The target is a STAS/SEC14 domain-containing protein from Leptospira.

Target sequence: MSWFKIEGQKVFYANYRGLDGEQMIERLDEIIQIYRLEPEKFYSLIDFTNSFLSEEYISEMMNGEITALRKQKIIKTAVIGLNFAKVAILEVYKVLNGDEKFKLFDTKEEALEWLTSEIKKRTS

Starting nanobody, numbered sequentially along the chain: QVQLVESGGALVQPGGSLRLSCAASGFPSGGGIMSWYRQAPGKEREWVAMIMGLDDKTSYEDSVKGRFTISRDDARNTVYLQMNSLKPEDTAVYYCARVYFVDGNNNLYWGQGTQVTVSS

In silico complex, binder last:
């Protein structure tokens, strides 16, 4: 997990690559702590590549503290690393949150292009 | 071999009620994420309702909140959709779907669908 910048704006890379069910929960807890401490709003890139979204992770994602923190702290989120099952889960998440701030992409390149475009719109 | 089979679709008048069933086989009971989707003619399939196998938490698409109820019976490995106050815009093929956690993967399974028609 790391911070990087696009056009001078902070972007948080929420890296779940290759994580199993227990590791996903541990990573989520780390991300929650990071979001709690960040004083200003930011952009995010979530990477679920080769990860296992356990039922516990999905319940926390849908109903836990992370959703409130995203609403408070996140300007826009791009999501990558998906298969059909993950897309189905995340499309439900989007409907429940009504959040135009949250978009799914097939590739990291497409996600970064979209974040760059959104950042330029807001800062120009 | 996993299988999902929907039943209970029918023709009903506006304001009527209907209960759909989705029987699962080849799955352990109590697990996964169980959902109902629907597809109206000429439209994309859309999510309707979801129930979590772990904690029974339910979620609904806005247009069905207060009218539809998703529930499950673990003993029969069956998920239900109770549909009340039906409207013509509820006319669709209804599909059950299950995200199941097998061998460290998220897998998506679909039923064949059951037709619901709401017309006078």
């Amino acid at each position: 997990m790391s911070w990087f910048k696009i056009e001078g704006q902070k972007v948080f890379y929420a890296n779940y690559r290759g994580l199993d069910g227990e590791q996903m929960i541990e990573r989520l807890d780390e991300i929650i702590q990071i979001y709690r401490l960040e004083p200003e709003k930011f952009y995010s890139l979530i990477d679920f590549t080769n990860s296992f979204l356990s039922e516990e992770y999905i319940s926390e994602m849908m109903n836990g503290e992370i959703t409130a923190l995203r609403k408070q702290k996140i300007i826009k989120t791009a999501v990558i690393g998906l298969n059909f099952a993950k897309v189905a889960i995340l499309e439900v998440y989007k409907v429940l949150n009504g959040d135009e701030k949250f978009k799914l992409f097939d590739t990291k390149e497409e996600a970064l292009e979209w974040l760059t475009s959104e950042i330029k719109k807001r800062t120009s | 071999q996993v299988q999902l089979v929907e039943s209970g679709g029918a023709l009903v008048q506006p304001g009527g009620s209907l209960r759909l069933s989705c029987a699962a086989s080849g799955f352990p009971s109590g697990g996964g994420i169980m959902s109902w989707y629907r597809q109206a003619p000429g439209k994309e399939r859309e999510w309707v309702a979801m129930i979590m196998g772990l904690d029974d938490k339910t979620s609904y698409e806005d247009s069905v909140k207060g009218r539809f109820t998703i529930s499950r019976d673990d003993a029969r490995n069956t998920v239900y959709l109770q549909m009340n106050s039906l409207k013509p815009e509820d006319t669709a093929v209804y599909y059950c779907a299950r995200v199941y956690f097998v061998d460290g993967n998220n897998n998506l399974y679909w039923g064949q669908g059951t037709q619901v028609t709401v017309s006078s």

All structures and binding effects described here are computed, and none has been measured.

## Candidate 1: F101H

The edit F101H, in the binder's CDR3, is predicted to bind far worse than the starting design. Phe101 lies against the target's Phe52, Leu53, Ser54, Glu55 and Ile58, where a loop runs into a helix. With histidine there, the binder has no reliable placement on the target.

Histidine keeps a flat ring, but it is smaller and much more polar. The likely trouble is that its ring nitrogens need hydrogen-bond partners, which the target's Phe52 and Ile58 side chains cannot supply. The starting design stays in place.

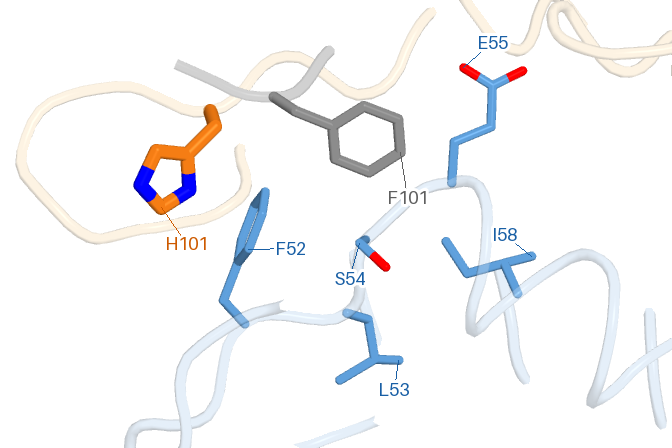
F101H laid onto the earlier design's pose, with the old side chain in gray, the new one in orange, and target residues Phe52, Leu53, Ser54, Glu55 and Ile58 in blue. The close-ups each come from a single predicted structure, whose polar contacts are dashed; only those that persist from model to model count as bonds in the text.

## Candidate 2: V99I

V99I, also in CDR3, is expected to enhance affinity. The binder's Val99 rests on Ile89 in a target helix, and Ile99 keeps that same partner. Isoleucine preserves valine's branching near the backbone and adds one carbon, so it plausibly fills the space against this hydrophobic neighbor more snugly. This becomes the best design so far, and V99I is carried forward.

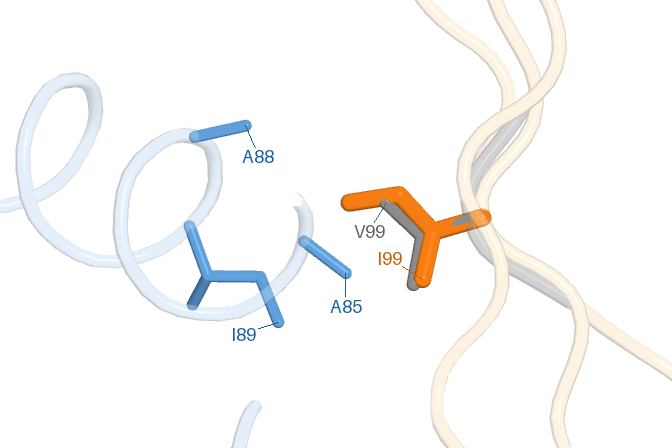
V99I beside the target's Ala85, Ala88 and Ile89.

## Candidate 3: N106V

With N106V in CDR3, the candidate scores far below the best design so far. The binder's Asn106 sits against target Phe52 and Leu53 and hydrogen-bonds to the Leu53 backbone. Valine's side chain cannot make that bond, and it settles against target Ala85 and Ile89 as the binder shifts position.

The binder's Phe101 trades target Phe52 for Ile89, its Trp47 leaves target Val92, and its Gly53 loses a backbone hydrogen bond to target Glu55. This suggests that Asn106 helps align the whole interface, and that new hydrophobic contacts are a poor substitute. The edit is dropped.

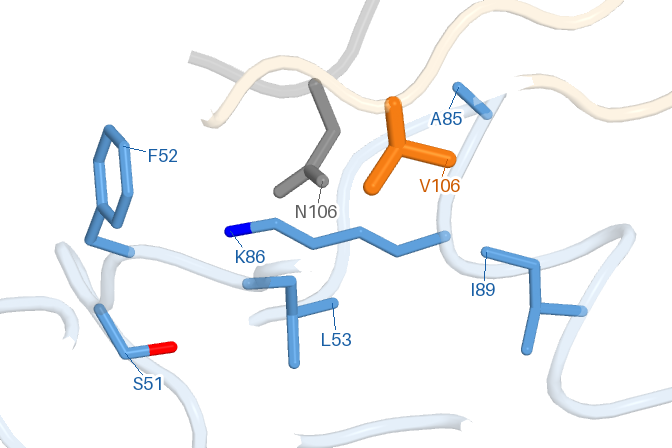
N106V with target residues including Phe52, Leu53, Ala85 and Ile89.

## Candidate 4: D55K

The CDR2 edit D55K is predicted to destabilize the complex severely. In the best design so far, the binder's Asp55 only grazes target Ser59, yet the lysine variant yields no dependable model of the complex.

So light a contact does not explain so large a loss. Charge is one possibility: this part of CDR2 lies near the target's Glu55 and Glu56, and a reversal could disturb how the loop sits. Simple attraction would favor lysine there, however, so the cause remains uncertain. Asp55 stays.

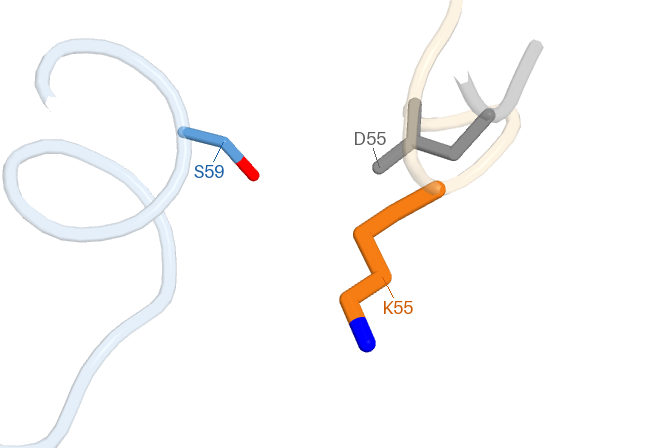
D55K next to the target's Ser59.

## Candidate 5: N105I

N105I, in CDR3, is expected to leave affinity about the same. The binder's Asn105 merely brushes target Phe52, and isoleucine does no more. A hydrogen bond appears between binder Asp55 and target Ser59, without an evident benefit. Position 105 seems too peripheral for added hydrophobic surface to pay off, and the edit is not kept.

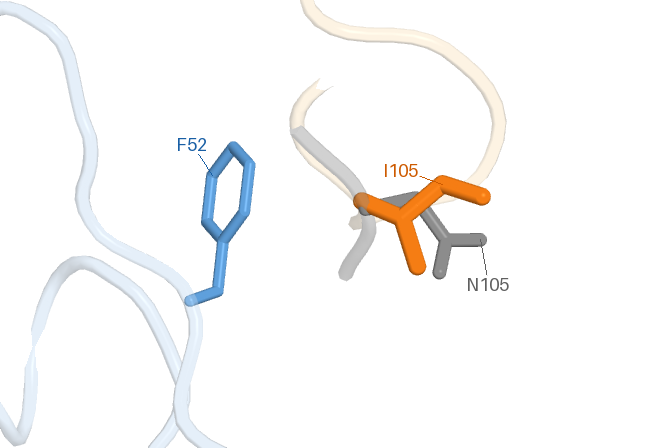
N105I near the target's Phe52.

## Candidate 6: M50A and N105R

Combining M50A in CDR2 with N105R in CDR3 gives what is expected to be a much weaker binder. Beforehand, the binder's Met50 leans on target Val92, while its Asn105 only skims target Phe52. Afterward, no trustworthy binding arrangement emerges.

Alanine removes most of a hydrophobic side chain, and arginine adds positive charge in the vicinity of target Lys86. Either could hurt, and this candidate alone cannot separate them. Neither is carried forward.

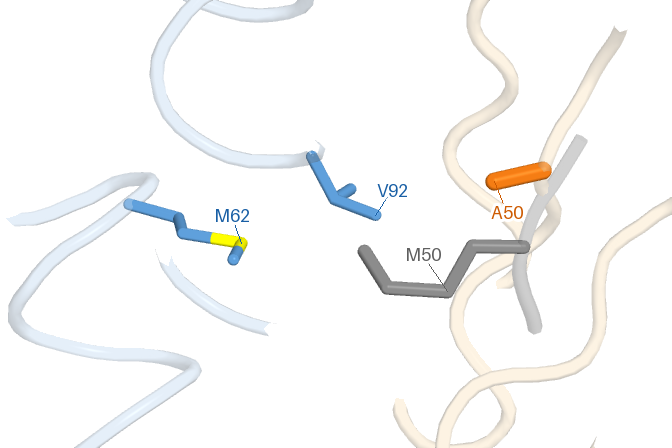
The M50A edit of this pair, with the target's Met62 and Val92.

## Candidate 7: G32D and F101I

G32D in CDR1 and F101I in CDR3 are together expected to reduce affinity sharply. The backbone of binder Gly32 hydrogen-bonds to target Glu55, and binder Phe101 covers target Phe52, Ser54, Glu55 and Ile58. The double variant cannot be placed with any certainty.

Aspartate would bring a negative charge close to the target's Glu55 and restrict a flexible backbone. Isoleucine remains hydrophobic but lacks phenylalanine's broad, flat face. Both are reasonable suspects, though neither edit is isolated here, and both are discarded.

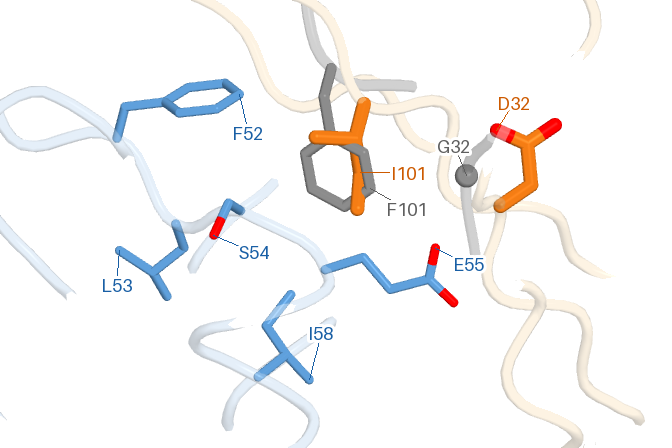
G32D and F101I with the target's Phe52, Leu53, Ser54, Glu55 and Ile58.

## Candidate 8: M50A

On its own, M50A is predicted to bind far worse than the best design so far. The binder's Met50 reaches from CDR2 to target Val92, and shortening it again leaves the binding mode unresolved. Alanine probably opens a gap against the hydrophobic face of that target helix.

This edit is therefore enough to account for the loss in candidate 6, although the effect of N105R alone remains unknown. Met50 is retained.

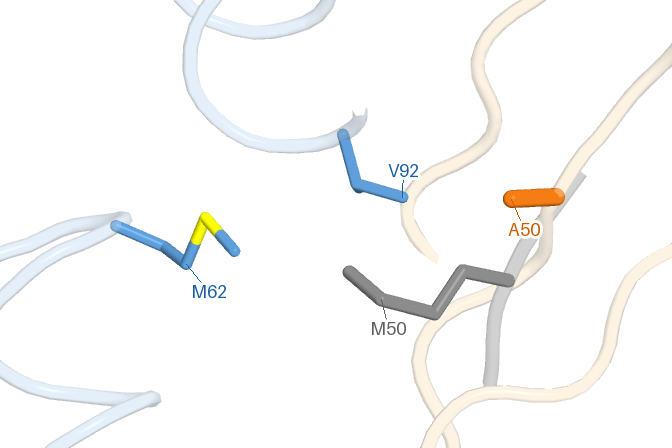
M50A alone, facing the target's Met62 and Val92.

## Candidate 9: K57S

The candidate carrying K57S in CDR2 scores roughly level with the best design so far. The binder's Lys57 lies along target Asn63, whereas the shorter serine makes no lasting contact with the target. That contact apparently contributes little in this design, as is common for a flexible side chain at the rim of an interface. Lys57 stays.

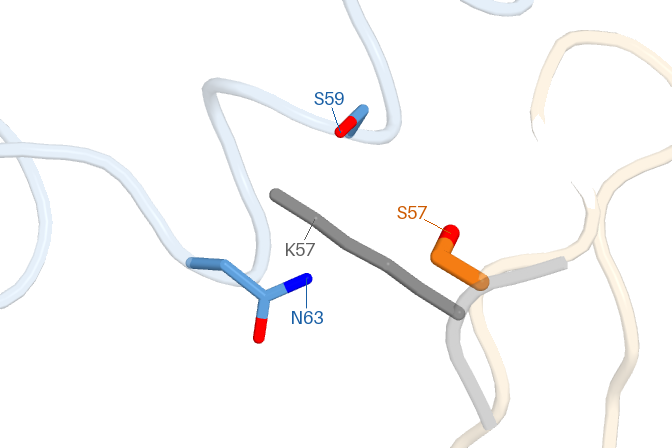
K57S with the target's Ser59 and Asn63.

## Candidate 10: N106Y

N106Y is predicted to destabilize the complex greatly. It removes the CDR3 amide that fits against target Phe52 and Leu53 and bonds to the Leu53 backbone, and no convincing pose remains. Tyrosine can form hydrogen bonds too, but its hydroxyl sits at the far end of a large ring. It probably overshoots the backbone that asparagine reaches and crowds the site. The edit is set aside.

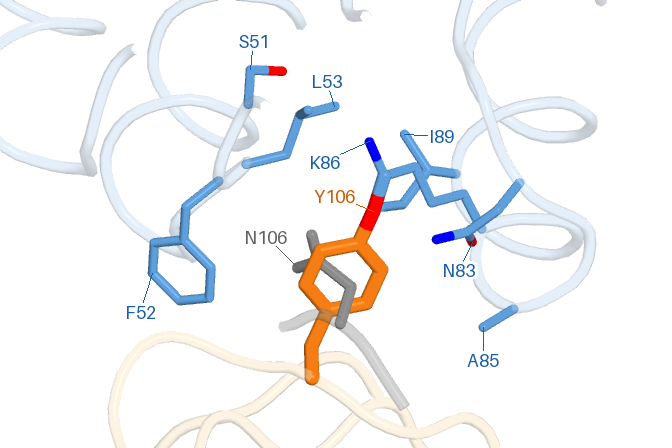
N106Y among target residues including Phe52, Leu53, Asn83, Lys86 and Ile89.

## Candidate 11: N106F

A much weaker binder is also expected from N106F. Phenylalanine offers a hydrophobic ring near target Phe52 but nothing to bond with the backbone of target Leu53, and the modelled complex is again unreliable.

Valine, tyrosine and phenylalanine differ in size and polarity, yet all fare badly at binder position 106. The simplest common explanation is the loss of a short, well-placed amide. Asn106 remains.

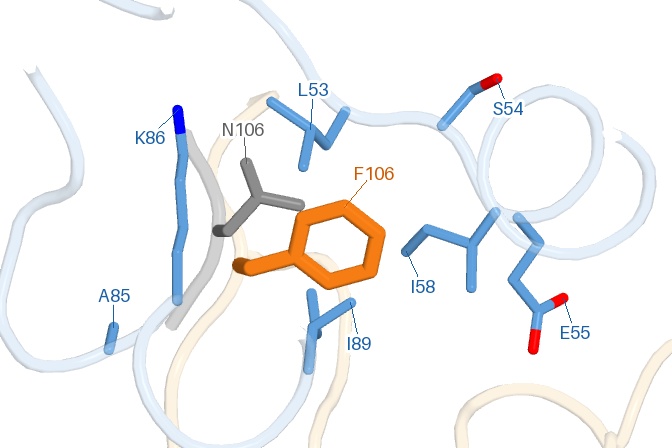
N106F among target residues including Leu53, Glu55, Ile58, Ala85 and Ile89.

## Candidate 12: G30N

G30N, in CDR1, is predicted to stabilize the complex. Neither glycine nor asparagine at this position makes a persistent contact with the target. The new interactions appear in CDR3, where binder Asn105 hydrogen-bonds to target Lys86 and the backbone of binder Asn106 bonds to target Asn83.

The effect thus looks indirect. Replacing glycine may restrict CDR1 and influence how neighboring CDR3 settles, but the contacts do not establish that. G30N joins V99I in the best design so far.

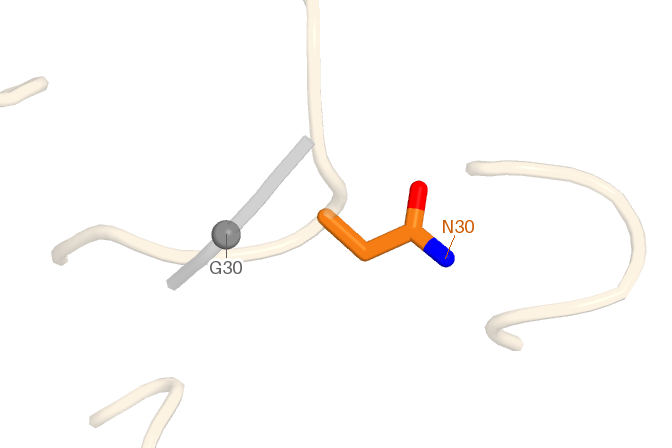
G30N with the old binder laid onto the new pose, and no target residue near enough to be drawn.

## Candidate 13: Y100T and N105E

With Y100T and N105E together in CDR3, the nanobody is predicted to bind better. Binder position 100 has no regular target partner as either tyrosine or threonine. At position 105, the hydrogen bond to target Lys86 disappears, and glutamate makes only glancing contact with target Phe52.

Elsewhere, binder Ile33 now meets target Glu55, binder Lys57 hydrogen-bonds to target Asn63, and binder Phe101 picks up target Leu53. Binder Met52 loses its contact with target Ile58.

Glutamate might benefit from the positive charge of target Lys86, but no salt bridge is modelled. A small resettling of the interface is another possible reason, and neither edit can take the credit alone. Both are carried forward in the new best design so far.

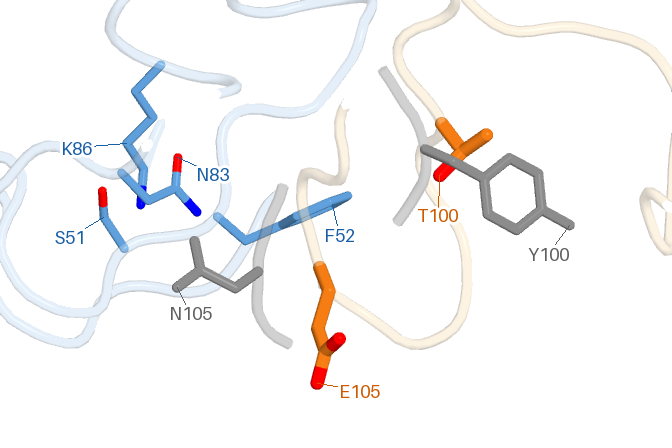
Y100T and N105E with the target's Ser51, Phe52, Asn83 and Lys86.

## Candidate 14: N106Y in the updated design

Applied to the updated sequence, N106Y scores far below the best design so far. Here the binder's Asn106 contacts target Phe52 and Leu53, bonds to the Leu53 backbone, and uses its own backbone to bond to target Asn83. Tyrosine once more leaves the binder without a well-defined position. The nearby CDR3 edits do not appear to have made room for a ring, so Asn106 is kept.

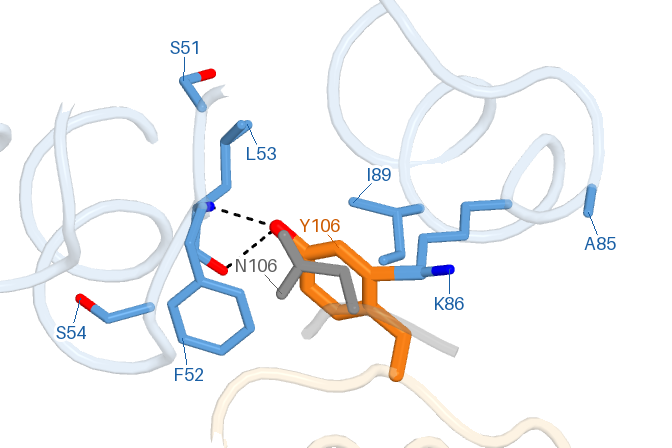
N106Y in the updated design, with target residues including Phe52, Leu53, Ala85, Lys86 and Ile89.

## Candidate 15: G53N

G53N, in CDR2, is predicted to bind about as well as the best design so far. The binder's Gly53 hydrogen-bonds to target Glu55 through its backbone, and Asn53 does the same. Since the bond uses the main chain, the added side chain seems to be tolerated without contributing. The edit is not adopted.

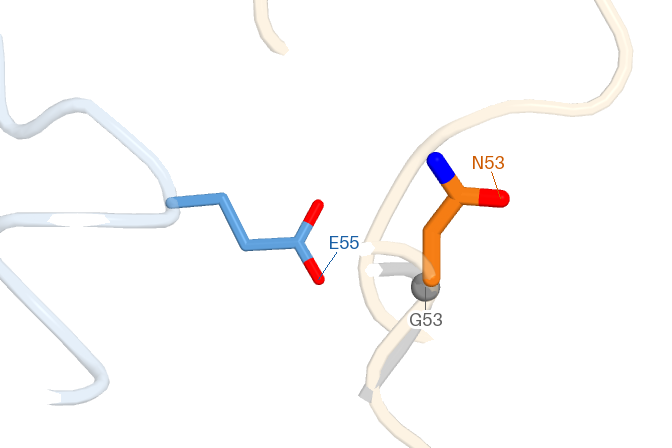
G53N beside the target's Glu55.

## The best design and what the predictions favor

The best design overall is candidate 13, which carries G30N, V99I, Y100T and N105E. It is predicted to bind far better than the start, and its interface is modelled with confidence.

Final sequence: QVQLVESGGALVQPGGSLRLSCAASGFPSNGGIMSWYRQAPGKEREWVAMIMGLDDKTSYEDSVKGRFTISRDDARNTVYLQMNSLKPEDTAVYYCARITFVDGENNLYWGQGTQVTVSS

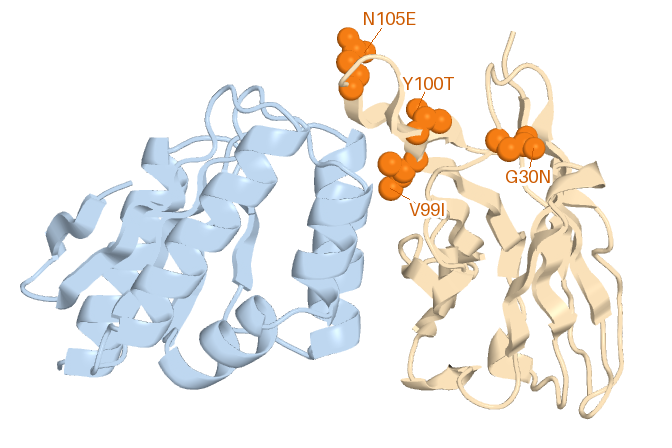
The whole final complex, with the target in pale blue, the binder in pale orange, and the side chains changed by G30N, V99I, Y100T and N105E as orange spheres.

The predictions favor a binder that covers two neighboring parts of this target. The first is the loop and helix from Phe52 to Ile58, which suit a broad, nonpolar ring at binder position 101 and a short amide at 106 that can reach the target's Leu53 backbone. Target Glu55 is held by the backbone of binder residues 53 and 54, with the binder's Ile33 and Met52 alongside.

The second is the hydrophobic helical face from target Phe84 to Leu96, met by the binder's Trp47, Met50, Ile99 and Leu108. Here the predictions favor nonpolar side chains with enough reach: isoleucine over valine at 99, and methionine over alanine at 50.

Binder positions 53, 57 and 105 each tolerate a substitution, and the favored Asn30 and the Thr100 and Glu105 pair show that residues with little direct contact can still matter. The edits to avoid, on these predictions, are histidine at 101, hydrophobic or aromatic replacements at 106, truncation at 50, lysine at 55, and the combination of G32D with F101I.